# Side-chain swaps in a minibinder against a Bacteroidota single-stranded DNA-binding protein

Target, the single-stranded DNA-binding protein: MKTFRNHVQLIGRLGADPEVKNLEKGMKVARLSLATNEVIMRQGKRVEETSWHRLVVWGKLASTCEQYLRKGREIAVSGKLTYNTWKDNKGQMHTDTQIVVSELLLLGSPAAAR

Starting binder, 80 residues: GKSFMEIMDEAVGELLKKYDVSDDELMHAYMIIEYGEKNDAEEAIRQAKANVDDPEAPEVQRGIEFFKEVWKEYEKIMNQ

Folding the sequences together gives this model.
């Protein structure tokens, strides 16, 4: 279920091949690194900015990622932004930010054949 | 030594011999195991509830209950 309170939609390209881990009972988790590029105006100039996003994909969708995704592939995803906090051995707090993907669309095939 | 994840995978395997869990329940438990606090089960559960749309959903609650059993098994293995 999607809510307006926490919903992320991104279109971008993979920066690396998916990292897929096999867990018990055939469960899979895939980690993706996704780059999004945006043009913004800064002091009257067009500036291209790249943002990097950590995506996590579970289960059957992770199997799809393993089978079909490679570095450079363009995808559209939707999901939920999550935060996980941990403390290192020096007592310092760290926050990992990840998007848990619920929907994924493979792009990069020509859509121009309308 | 075994790592946290190696022991957790062992614990999950042992519990799957006794429990029949759905893929959704297992996924929710693994979300806690893979990405939650590793030193405090109650904090890991609190973080997991904050990271889902409906923490009262049956599959989320059953995943949390399975995680609690996994944590008990993890502690048992750690004390062997």

The helical binder lies against the target's strands, mainly through helix 2. Binder M27, Y30, M31, E34 and Y35 gather around target W58. On one side, binder V12, V21 and L26 meet the stretch from target E24 to M27. On the other, binder Q47, N51 and D53 follow the strand from target K80 to T85.

Every structure and outcome here is computed, and none comes from an assay. Each round makes swaps in the template, the best design so far, and is judged against it. All swaps are in the binder, and target residues are marked as such.

## Round 1

E34→R, G36→N, E37→H and N51→H together are predicted to be very damaging. In the template, E34 on helix 2 forms a salt bridge with target K21, and N51 on helix 3 hydrogen-bonds to target Y83 and N84. G36 and E37 only graze the target. Reversing a charge beside a lysine may be costly, but the variant has no reliable placement in which to check this.

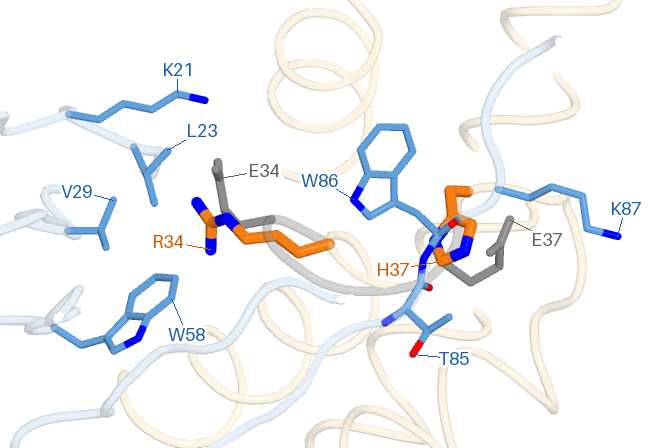
E34→R and E37→H are overlaid on the template's pose near target K21, W58 and W86, with old side chains gray, new ones orange and target residues blue. Throughout, dashed lines are the polar contacts of just the one model drawn; some don't hold up in repeat predictions, and the text doesn't count them.

## Round 2

With V21→P, L26→Y, Y35→F and D53→Q, the design is expected to be a much weaker binder. Its position on the target is uncertain, so only the old contacts offer clues. Loop residue V21 makes a backbone hydrogen bond to target K25, which proline could disturb by constraining the loop. Glutamine also lacks the charge that pairs D53 with target K80.

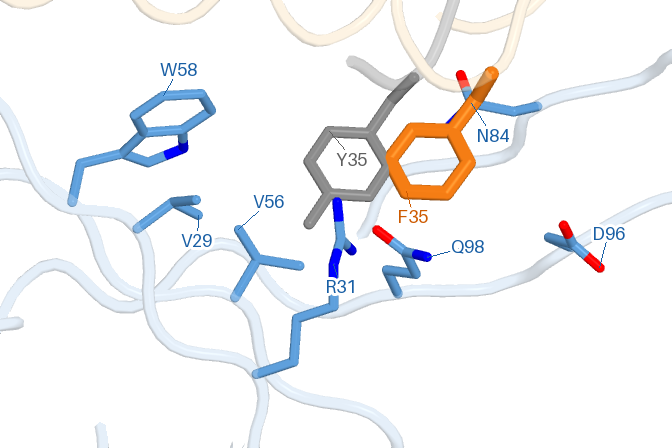
Y35→F is shown among target V56, W58, N84 and Q98.

## Round 3

L26→Y, M31→F, Y35→H and Q47→E are expected to hurt badly. The template fits M31 against target W58 and V100, and Y35 against target V56, W58, N84 and Q98. A rigid ring at 31 and a smaller, more polar one at 35 may spoil that fit. No dependable complex emerges, and no single swap can be blamed.

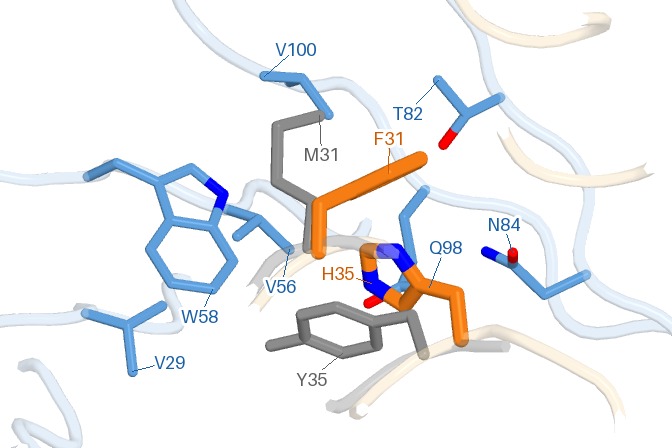
Y35→H and M31→F are laid onto the template's pose beside target W58, N84 and V100.

## Round 4

The set M5→Y, L16→F, L26→Y and M27→T is predicted to be severely damaging. On helix 2, L26 rests against target K25 and M27, while the binder's own M27 reaches target M27 and W58. Threonine is shorter and less suited to a helix, and the added rings may crowd the interface edge. Both ideas are inferences, since the variant's binding mode is unresolved.

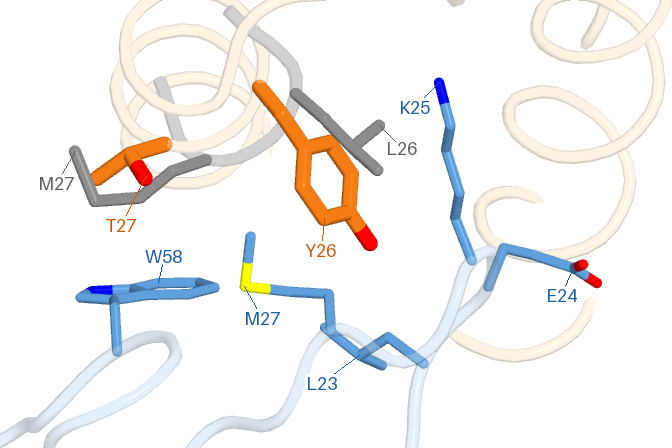
L26→Y and M27→T appear with target K25, M27 and W58.

## Round 5

M27→R, Y30→L and E34→D yield what is expected to be a far weaker binder. All three original residues touch target W58, and Y30 also hydrogen-bonds to the backbone of target E24. Leucine's side chain cannot make that bond, and aspartate has less reach toward target K21. These losses may be why the variant finds no convincing position.

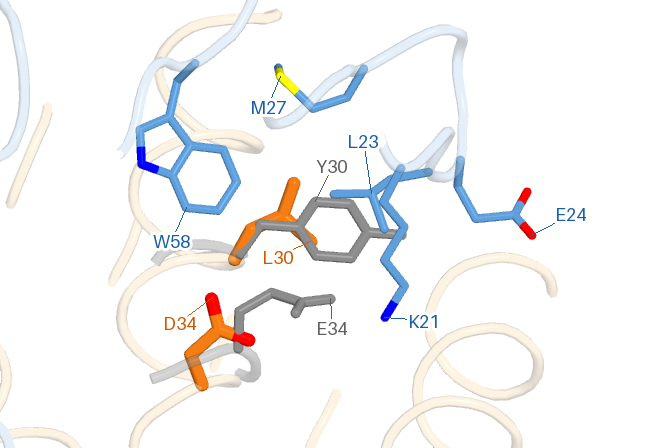
E34→D and Y30→L are superimposed on the template's pose, with target K21, E24 and W58.

## Round 6

D9→R alone is predicted to be advantageous. The aspartate on helix 1 only brushes target L23 and E24. Arginine lies against both, forms a salt bridge with target E24 and hydrogen-bonds to the backbone of target N22. A long, positive side chain appears to suit this acidic spot better than a short, negative one.

Elsewhere, Y30 trades packing against target E24 for a new hydrogen bond to it, K38 meets target W86, and N39 bonds to the backbone of target T85. E34 loses contact with target K21. This variant becomes the template.

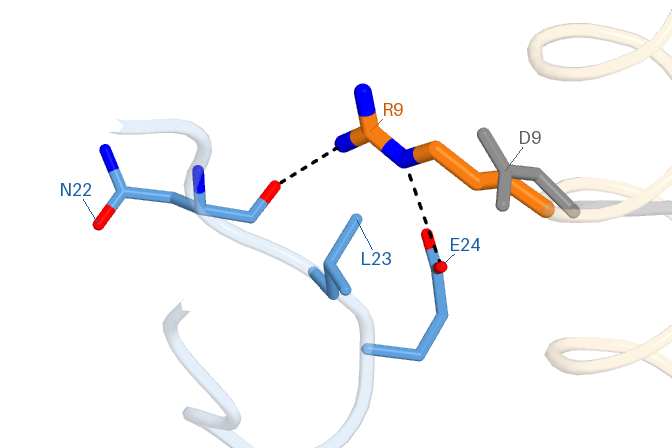
D9→R is shown beside target N22, L23 and E24.

## Round 7

R9→F, Y30→F, Y35→R and N39→L are expected to hurt greatly. The phenylalanines remove the groups through which R9 and Y30 bond to target E24, and leucine removes the amide linking N39 to target N84 and T85. Losing so much polar pairing is a plausible cause, although the new complex is too uncertain to inspect.

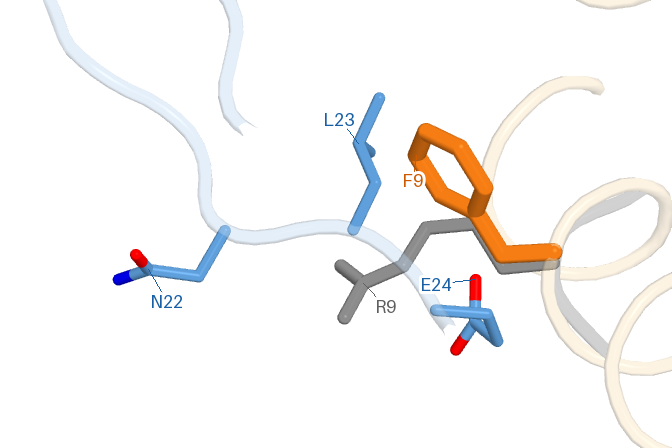
R9→F is placed on the template's pose next to target N22, L23 and E24.

## Round 8

G13→A, V21→I and M31→Q give a design expected to be a stronger binder. Their own contacts hardly change: position 13 still skims target E24, 21 keeps its backbone bond to target K25, and 31 stays against target W58. Nearby, L16 now leans on target K25. Alanine may steady helix 1 better than glycine, but its contribution is not isolated. All three swaps join R9 in the template.

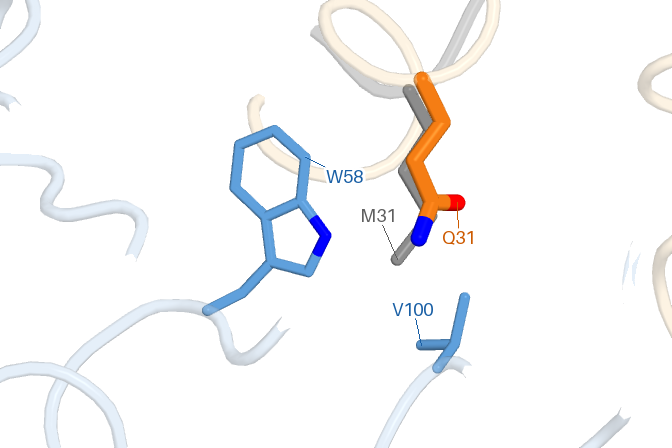
M31→Q is drawn with target W58 and V100.

## Round 9

Combining A13→V, Y35→W and N39→E is predicted to be highly damaging. Valine makes fuller contact with target E24, and tryptophan stays on target N84. E39 settles against target W86 but gives up the bond N39 makes to the backbone of target T85, while E34 loses a hydrogen bond to target Q98. The added packing seems a poor exchange for those bonds.

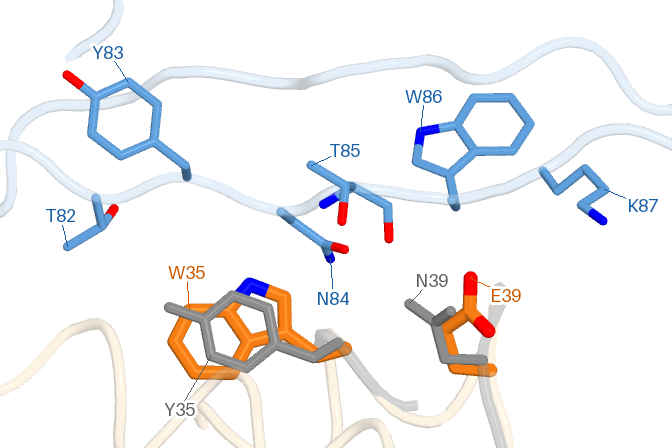
N39→E and Y35→W appear alongside target N84, T85 and W86.

## Round 10

R9→Q, I21→V and E34→R are expected to make a much weaker binder. Q9 keeps the bond to the backbone of target N22 but loses arginine's packing and its salt bridge with target E24. R34 still bonds to target Q98 but cannot replace the salt bridge that E34 now makes with target R31. Y30 also loses its bonds to target E24, whereas position 21 keeps its contact. The lost charge pairs are likely contributors.

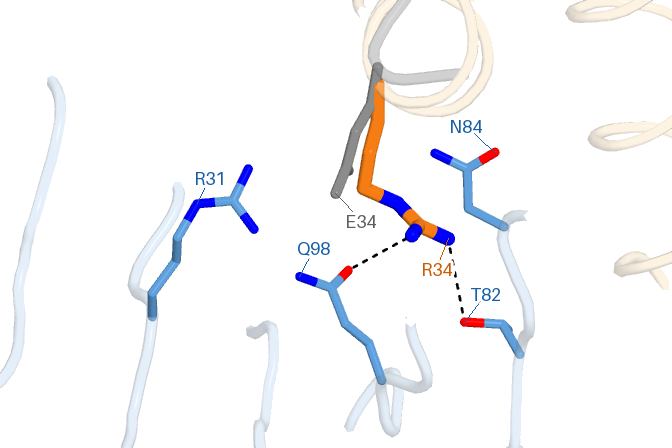
E34→R is shown with target R31, T82, N84 and Q98.

## Round 11

For D23→N, L26→D, Y30→L and K38→Q, the predicted effect is very damaging. In the template, D23 pairs with target K25, L26 lies along the same lysine, and K38 contacts target W86. Y30 nestles among target L23, M27 and W58 while bonding to target E24. The swaps alter all these anchors at once, and the variant cannot be placed reliably.

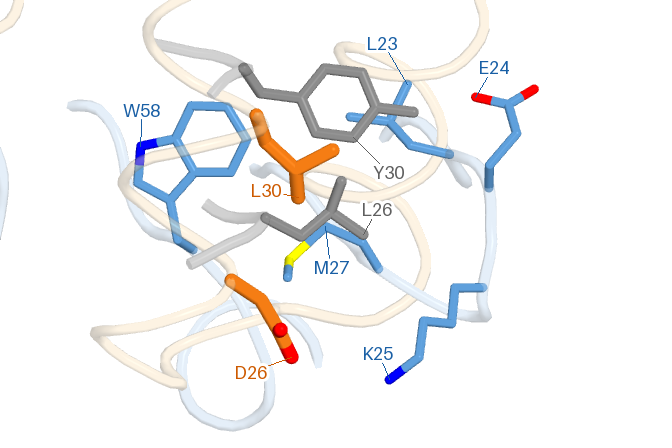
Y30→L and L26→D are overlaid on the template's pose near target E24, K25, M27 and W58.

## Round 12

I21→P, Y30→R and K38→Y are expected to hurt substantially. Arginine can donate hydrogen bonds, but it probably replaces the Y30 ring poorly among target L23, M27 and W58. Proline may also distort the loop at target K25. Without a trustworthy complex, neither explanation is settled.

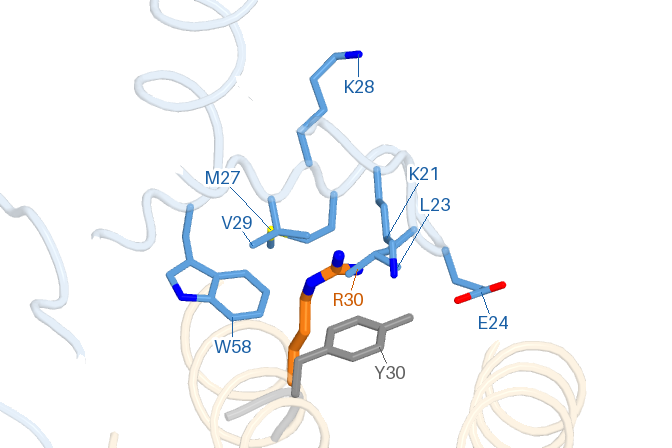
Y30→R is laid onto the template's pose among target L23, E24, M27 and W58.

## Round 13

F4→Y, Y35→L, A57→D and G63→A are expected to help. Only position 35 has a steady target contact, and leucine rests on target N84 just as tyrosine does, so the contacts do not explain the gain. Alanine might stabilize helix 4, though the swaps are not tested separately. All four carry forward into the template.

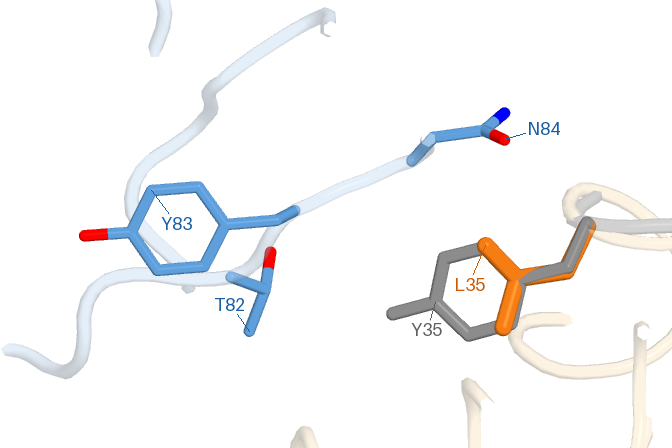
Y35→L is drawn beside target T82, Y83 and N84.

## Round 14

On its own, E34→R is predicted to be strongly damaging. Glutamate's salt bridge with target R31 gives way to two positive side chains close together, which suggests repulsion. This isolates a swap also present in rounds 1 and 10. In all three, arginine replaces an acid paired with a basic target residue.

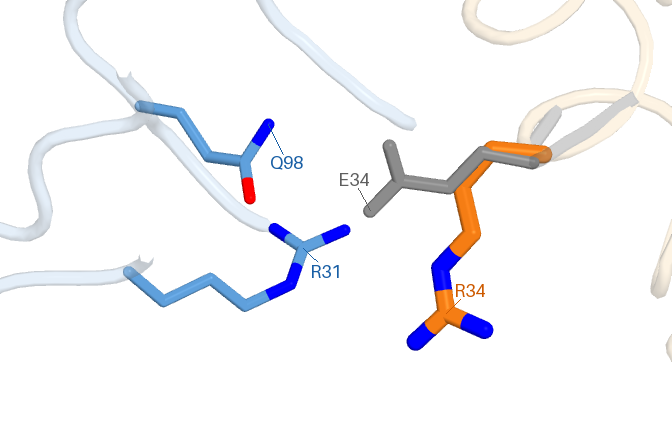
E34→R appears with target R31 and Q98.

## Round 15

I21→M is predicted to be tolerated, with essentially no change. The hydrogen bond to target K25 runs through the backbone, so methionine keeps it, as valine and isoleucine do. D20 takes over from D23 in the salt bridge to target K25, and L16 slips off target E24. These shifts seem to balance, and the template keeps I21.

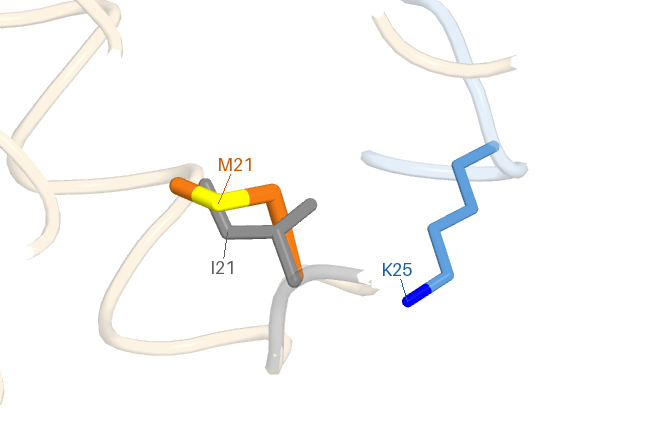
I21→M is shown next to target K25.

## Round 16

A13→G, Y30→V, E34→Q and K38→E are expected to leave a far weaker binder. Valine has neither the ring that Y30 sets against target W58 nor its hydroxyl for target E24. Glutamine removes the charge facing target R31, and glycine may loosen helix 1. The modelled arrangement is too doubtful to separate these effects.

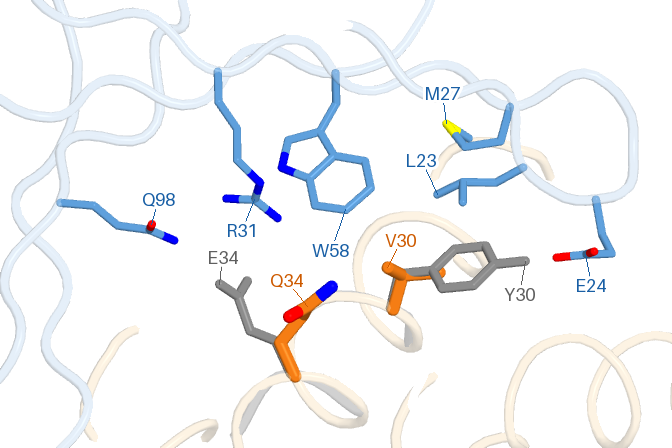
Y30→V and E34→Q are superimposed on the template's pose, with target E24, R31 and W58.

## Round 17

D23→N, L26→V and N51→D are expected to hurt considerably. N23 cannot form a salt bridge with target K25, and valine has less reach than leucine toward target K25 and M27. N51 touches target T82 and hydrogen-bonds to the backbone of target Y83, probably as a donor, a role that charged aspartate cannot fill. No clear binding mode remains to confirm this.

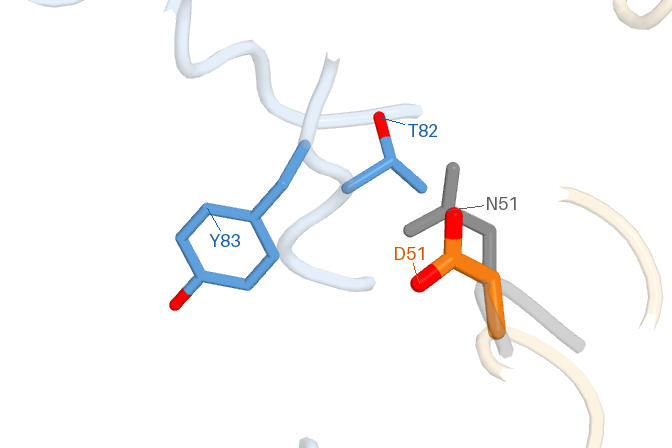
N51→D is placed on the template's pose beside target T82 and Y83.

## Round 18

Together, R9→E, L26→I, M27→F and K38→E are predicted to be severely damaging. Glutamate at 9 would put like charges where arginine pairs with target E24. The other swaps change side chains lying against target K25, M27, W58 and W86. Repulsion and poorer fit could both contribute, but the variant's own contacts are uncertain.

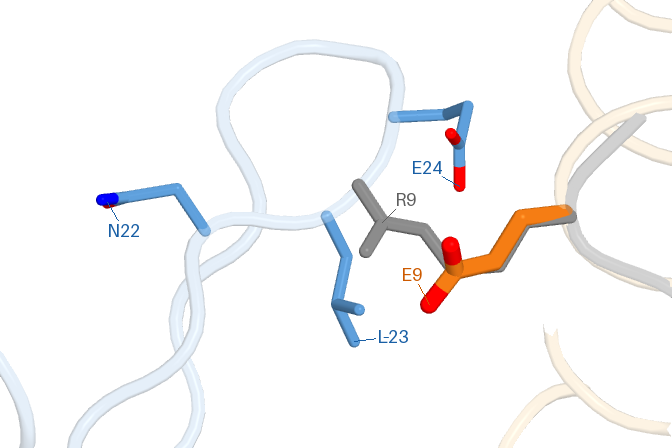
R9→E is overlaid on the template's pose near target N22, L23 and E24.

## The final template

The best design overall comes from round 13: GKSYMEIMREAVAELLKKYDISDDELMHAYQIIELGEKNDAEEAIRQAKANVDDPEDPEVQRAIEFFKEVWKEYEKIMNQ

It carries F4→Y, D9→R, G13→A, V21→I, M31→Q, Y35→L, A57→D and G63→A. Its interface is modelled with confidence, and it is expected to be a much stronger binder than the start.

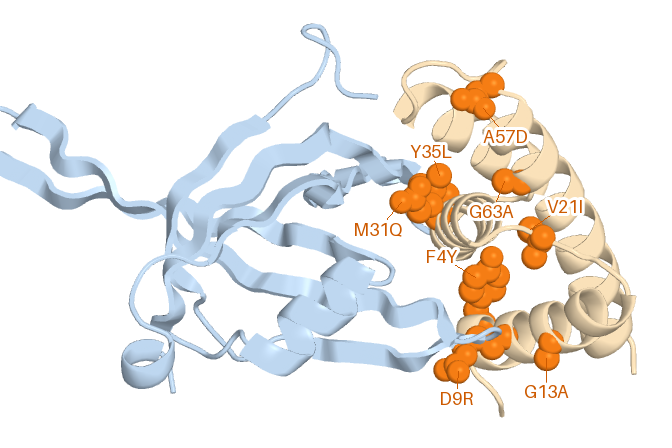
The whole final complex shows the target in pale blue, the binder in pale orange and the side chains that differ from the start as orange spheres.

## What this target wants

The predictions favor complementary charges around a hydrophobic patch. The clearest evidence comes from single swaps, which support arginine at binder position 9, facing target E24, and glutamate at 34, facing target R31. Binder D23 and D53 add pairs with target K25 and K80.

At the center, the favored designs keep binder L26, M27 and Y30 against the patch formed by target L23, M27 and W58, with tyrosine supplying both a ring and hydrogen bonds. Along the other flank, binder N39, Q47 and N51 offer amides to the backbone of target Y83 and T85, while binder K38 rests on target W86. Support for these positions is less direct, since they change only in groups.

There is some latitude in the binder: position 21 accepts valine, isoleucine or methionine, 31 accepts glutamine, and 35 accepts leucine. The predictions argue against like charges facing target E24 or R31 and, more tentatively, against replacing binder Y30 or L26, putting proline at 21, or trading hydrogen bonds for bulk.